# Mutations of a minibinder against a Pantoea MmcQ/YjbR family protein

The target was a MmcQ/YjbR family DNA-binding protein from Pantoea.

Target sequence: MTKTVTAILPGDVVQVINVDDKDDQANFRGDNGAVLSLPIVPYDVDGQQHHISIYSDDIPDERIKEAIRTGR

Starting binder sequence: MRKVITIRAEKPFKKLSGKKRPPSLRIEKEDLERLAREFGMSSEEFLERMVKAFERIMGEKAEVIVEEADELPGNSQAAPFAFLNLLNQ

Modelled complex:
Amino acid sequence: MTKTVTAILPGDVVQVINVDDKDDQANFRGDNGAVLSLPIVPYDVDGQQHHISIYSDDIPDERIKEAIRTGR
Amino acid sequence: MRKVITIRAEKPFKKLSGKKRPPSLRIEKEDLERLAREFGMSSEEFLERMVKAFERIMGEKAEVIVEEADELPGNSQAAPFAFLNLLNQ
């Protein structure tokens, strides 16, 4: 079983990926061969639970909601 | 086995209760050494730049850990992000 994760990466880049339900981190390969690992957190939008991985606690809720709704 | 350099935030995200693992950036030692040569600096200097960029971008102090691993973790990544551009500022 997989879950859909909306990620907000450095540079304000949004990616939508599928991760195994058991995983608590999403992994993103950088252009230098490095791998960025971000925790997967639950996030409610309009009474529905989503999964997000964000690079900073300071990202505004409105930005997170937009990323979930549009994938951008 | 491969040597992996891990740059890890010292604190987990505040938005989660419980025991969530903090954000991290991991690179194989061989890749770090190759990149440092490409940029004309020592591996130690290049690692310092990566750590400073990580701390600036993530907003958290970081620690460096050397580990042995079979391979770097990977899920189905849609596209790579341009991490090197962030290092250059």

All structures and outcomes below were computed, and none was verified experimentally.

(1) Carrying L35I and A79S, the binder was predicted to bind no differently from the starting design, which remained the baseline. In the binder's first helix, I35 kept leucine's contact with target N32. In a loop, S79 still hydrogen-bonded to target Q15, and added packing against target F28 and backbone pairing with target R29, without net benefit.

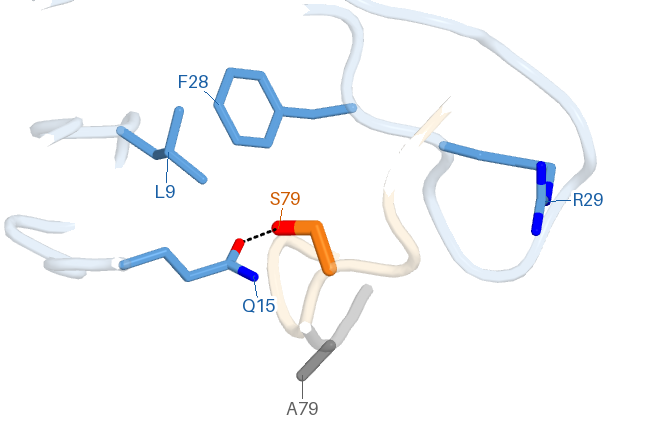
A79S with target L9, Q15, F28 and R29, showing the old side chain in gray, the new in orange and target residues in blue. Here and below, any dashes link polar atoms that lie close in one sampled model; the text goes by what most predictions agree on, which may be fewer bonds.

(2) For the K20E/S76A mutant, modelled association was on par with the baseline, which was kept. Both loop positions had only grazed the target. E20 now lay against target P39 and V41, and A76 against target N27 and V35, while binder K15 lost its packing with target D57.

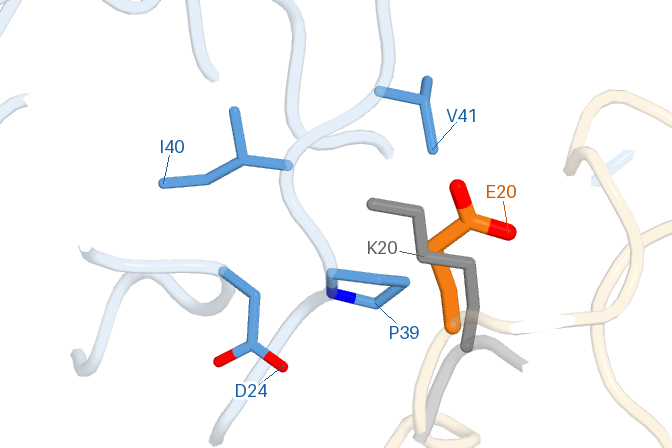
K20E with target D24, P39, I40 and V41.

(3) R26Y and S76A, placed in the baseline, seemed inconsequential for predicted binding and were not retained. Y26 preserved the binder strand's backbone pairing with target V35 and added contact with target S37. A76 settled against target N27, F28, R29 and V35, but binder R21 lost its salt bridge to target D24.

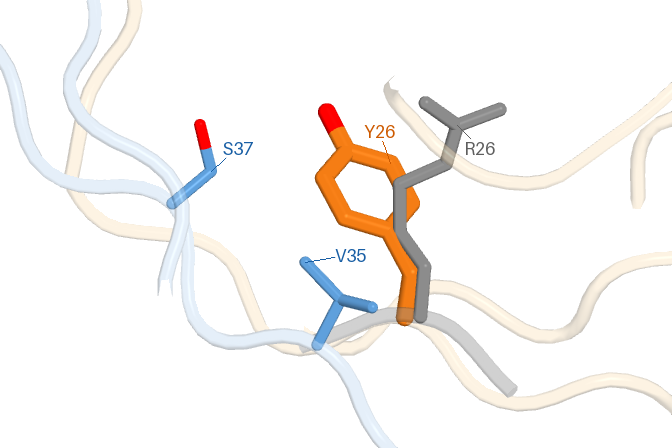
R26Y with target V35 and S37.

(4) In the calculations, P23Y with F54Y appeared to compromise binding, and the baseline stood. Y23 reached target L38 as well as P39, whereas Y54, in the second helix, only brushed target L36. Binder F13 withdrew from target Y55 and S56, and binder R21 lost its salt bridge. Replacing the rigid proline may have disturbed this loop.

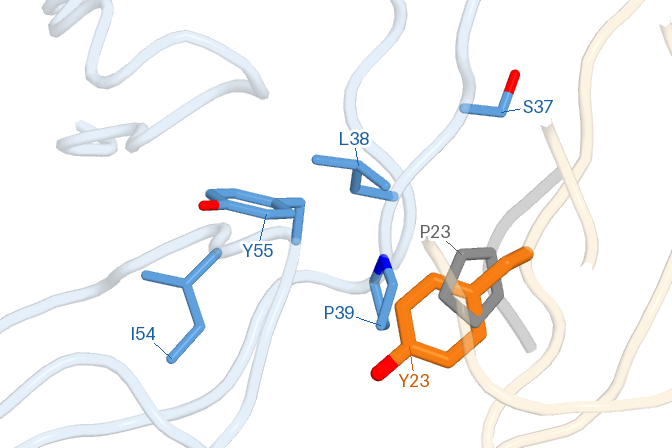
P23Y with target S37, L38, P39, I54 and Y55.

(5) With A79G and L86I, computed binding came out about equal to the baseline, and neither was kept. G79 lost the backbone hydrogen bond to target Q15, and I86 lost leucine's contact with target P10. These loop contacts apparently contributed little in this background.

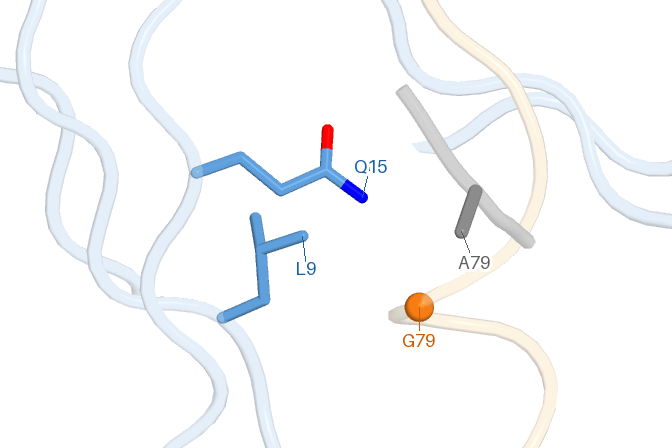
A79G with target L9 and Q15, the old binder superimposed on the new pose.

(6) For A82V with L86V, binding was predicted to persist unchanged, and the baseline stayed. A82 had skimmed target D31 and L86 had rested on target P10, but neither valine held a stable contact. The leucine's contact again looked dispensable.

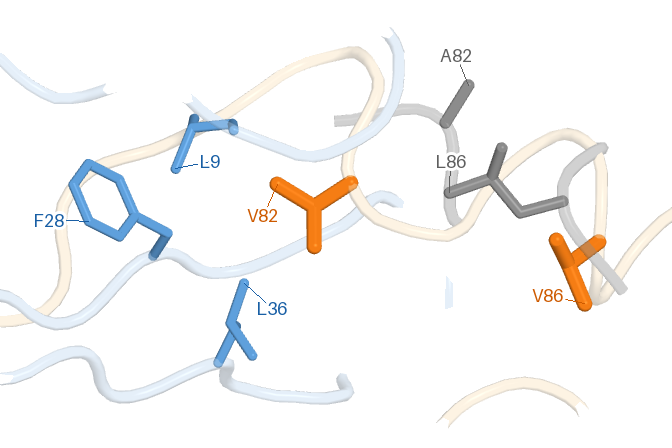
A82V and L86V with target L9, F28 and L36, the old binder superimposed on the new pose.

(7) Carrying R26S and A79G, the binder was expected to match the baseline, which was retained. S26 still paired with target V35, consistent with a backbone bond that needs no particular side chain. G79 gave up its hydrogen bond to target Q15, and the backbone of binder P80 formed one instead.

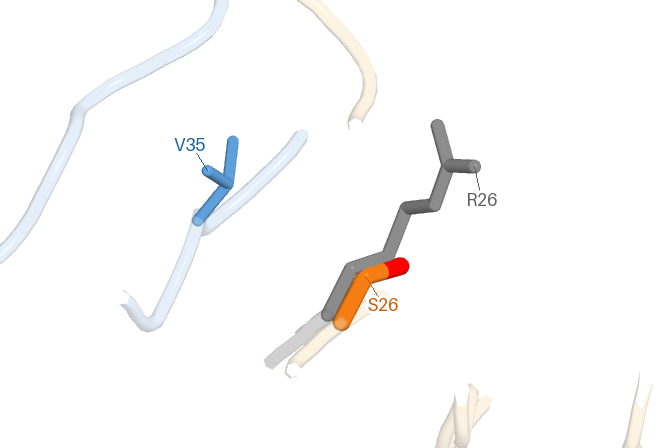
R26S with target V35.

(8) For the A79I/F83E mutant, predicted association was favored over the baseline, and it became the new baseline. Where A79 had bonded to target Q15, I79 packed against target I17 and F28 and paired with the backbone of target N27 and R29. Isoleucine is hydrophobic and β-branched, which may suit both this nonpolar patch and strand-like pairing. E83 lost the backbone bond that F83 had made to target D31 and had no stable contact. The contacts pointed to I79, although neither mutation was tested alone.

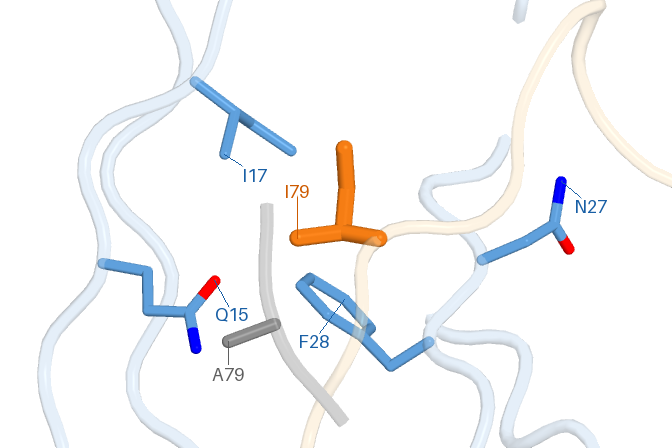
A79I with target Q15, I17, N27 and F28, the old binder superimposed on the new pose.

(9) S76A and I79S seemed unfavorable to modelled binding and were discarded. S79 lost isoleucine's contacts, while position 76, previously disengaged, took over the pairing with target N27 and R29 and the packing against target F28. The loop had apparently slipped in register, suggesting that isoleucine had helped anchor it.

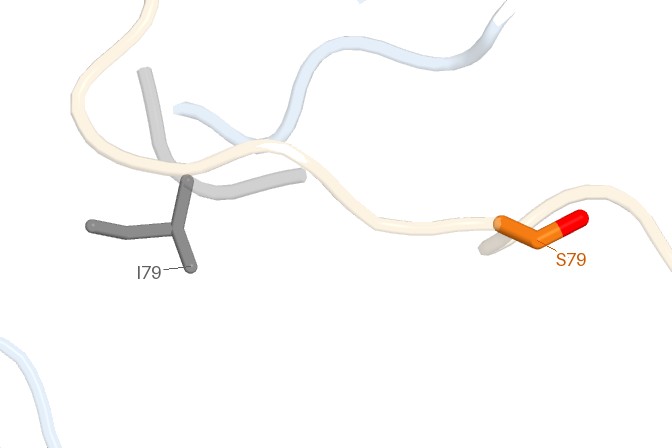
I79S, the old binder superimposed on the new pose, with no target residue near enough to draw.

(10) According to the predictions, K15M, S24Y and L72N together compromised binding, and none was adopted. K15 had formed a salt bridge with target D61, hydrogen-bonded to target D57 and I59, and touched target I64. Uncharged M15 lay instead against target Y43 and I54. Y24 kept its pairing with target S37 and added contacts there, while N72 lost leucine's contact with target V35. Removing a positive charge beside acidic residues was one plausible cost.

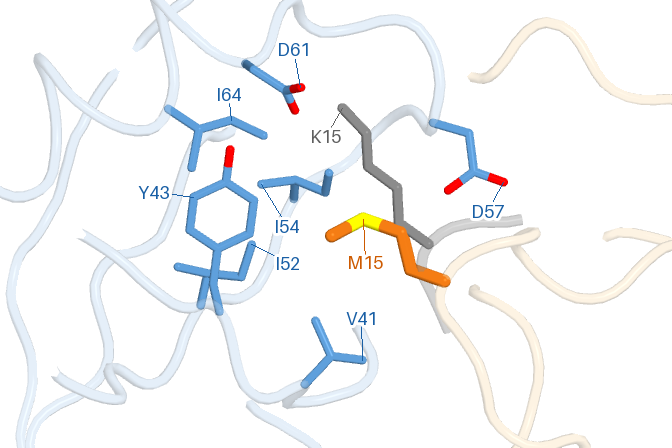
K15M with target V41, Y43, I52, I54, D57, D61 and I64.

(11) With R21L and N75Q, predicted binding came out weaker, leaving the baseline in place. L21 still touched target Q25 but could not reproduce arginine's hydrogen bond to it or the salt bridge to target D24. Binder R26 also lost hydrogen bonds to target N27 and S37. These polar losses may have outweighed the new contact of Q75 with target R29.

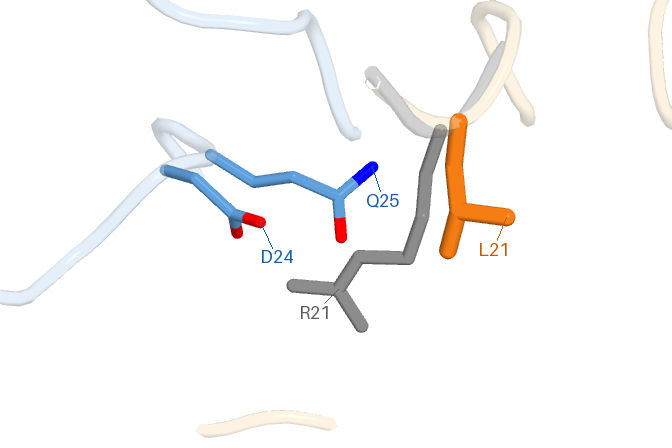
R21L with target D24 and Q25.

(12) For L25Y with D31L, computed binding was essentially unchanged, and neither was carried forward. On the binder strand, Y25 kept its packing against target A34 and L36 and added a hydrogen bond to target N32. In the first helix, L31 closed on target G33, but binder R34 and L35 lost their contacts with target N32, possibly cancelling the gains.

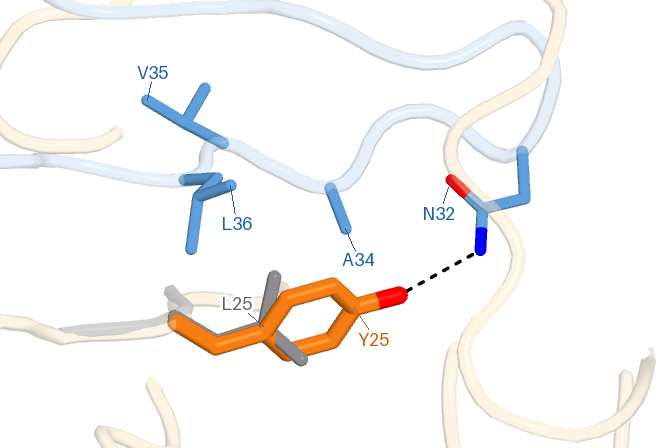
L25Y with target N32, A34, V35 and L36.

(13) Carrying R26Y, I57V and L87M, the binder was predicted to bind more strongly and became the baseline. Y26 exchanged arginine's hydrogen bonds to target N27 and S37 for packing against S37, keeping its backbone pairing. V57 touched target P10 and Y55 as isoleucine had, and M87 made no stable contact. Binder K20, P23 and F81 gained packing against target P39, L38 and F28, respectively. Broader packing may have helped, but no single mutation could be credited, and R26Y had brought no net gain in mutant 3.

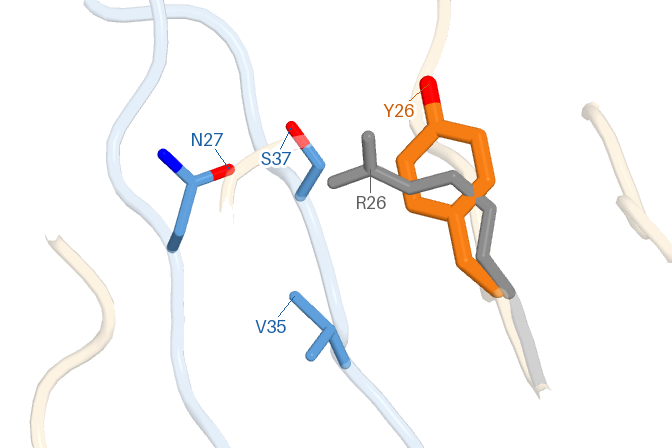
R26Y with target N27, V35 and S37.

(14) For the P23K/M58W mutant, modelled association was strongly disfavored relative to the baseline, which was kept. K23 traded proline's packing against target L38 and P39 for a hydrogen bond to the backbone of target Y55. W58 retained methionine's contacts with target L36 and Y55, but binder L25 left target A34, and binder L86 and Q89 left target P10. Both the loss of proline and the bulk of tryptophan may have distorted the fit.

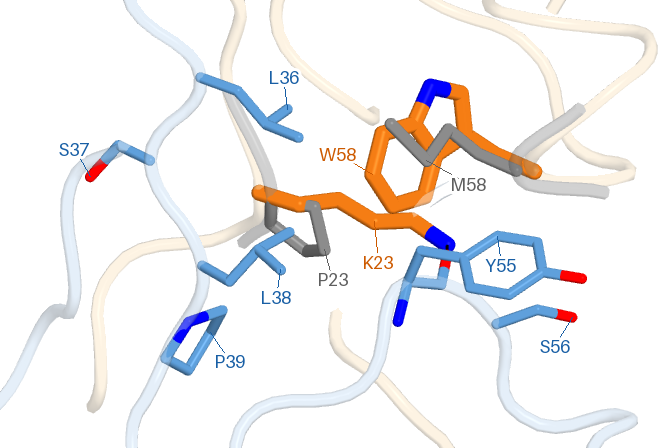
M58W and P23K with target L36, S37, L38, P39, Y55 and S56.

(15) L25I, V57N and M58F, introduced together, seemed detrimental to predicted binding and were dropped. I25 kept target L36 but lost target A34. Polar N57 gave up valine's packing against target P10 and Y55, a surface that probably prefers a nonpolar partner. F58 added contact with target P10, while binder L86 and Q89 lost theirs.

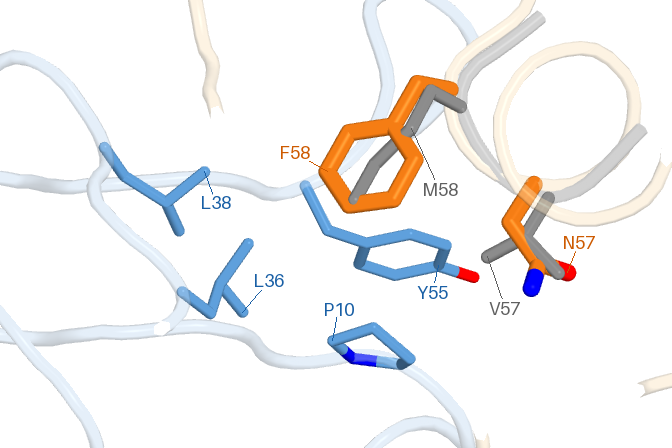
M58F and V57N with target P10, L36, L38 and Y55.

(16) As computed, L35A with A78Q appeared to impair binding, so the baseline stood. The shorter A35 scarcely reached target N32, which leucine had contacted. A78 had fitted against target N27, F28 and R29, whereas Q78 only grazed R29, and binder N75 lost its hydrogen bonds to that residue. Glutamine may have been too large for this close approach.

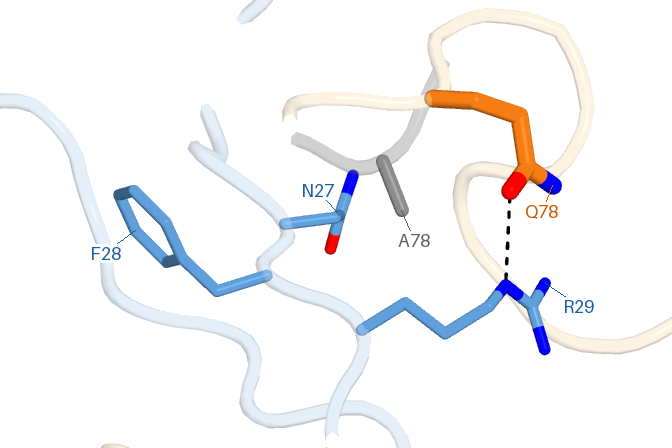
A78Q with target N27, F28 and R29.

(17) With P22L, V57L and L86M, modelled binding came out weaker than for the baseline, and none was kept. L22 remained peripheral, L57 preserved contact with target P10 and Y55, and M86 lost target P10, a loss tolerated in mutants 5 and 6. Binder K20 lost its packing with target P39 and its hydrogen bond to target I40, and binder P23 left target L38. P22 may therefore have helped by shaping its loop.

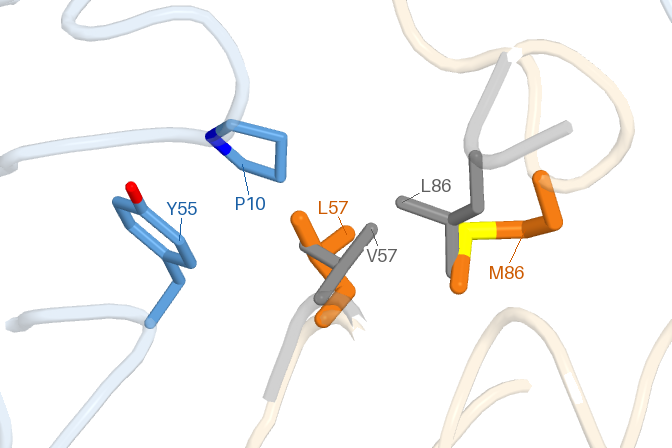
V57L and L86M with target P10 and Y55.

The best design was mutant 13, which carried R26Y, I57V, A79I, F83E and L87M. It was predicted to bind far better than the starting design, with a confidently modelled interface.

Final binder sequence: MRKVITIRAEKPFKKLSGKKRPPSLYIEKEDLERLAREFGMSSEEFLERMVKAFERVMGEKAEVIVEEADELPGNSQAIPFAELNLMNQ

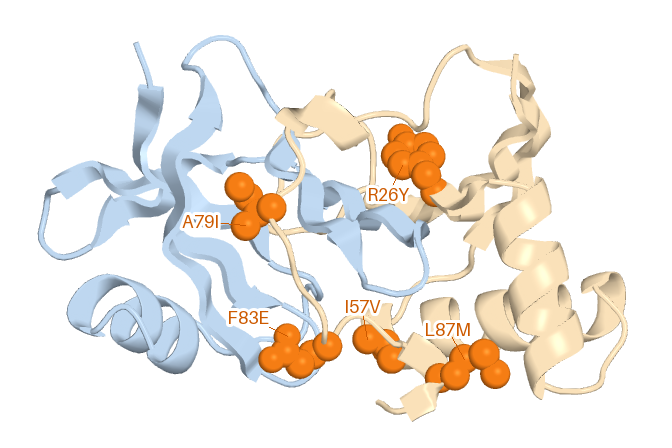
The final complex, with the target in pale blue, the binder in pale orange and side chains that differ from the start as orange spheres.

Overall, the predictions favored backbone pairing with the target's strands, reinforced by nonpolar packing, although individual preferences remained inferences from combined mutations. Binder positions 24 and 26 paired with target S37 and V35, and position 26 tolerated arginine, serine or tyrosine. Pairing with target N27 and R29 was best served by hydrophobic I79 over target I17 and F28, next to a small A78 and an aromatic F81. Moderately sized nonpolar residues at binder positions 57 and 58 suited target P10, L36 and Y55, and lysine at 15 suited the acidic region around target D57. The predictions disfavored mutants that removed binder P22 or P23, made K15 or R21 nonpolar, placed polar residues at 57 or 78, exchanged I79 for serine, or put an aromatic ring at 58. Additional contacts alone did not reliably improve predicted binding.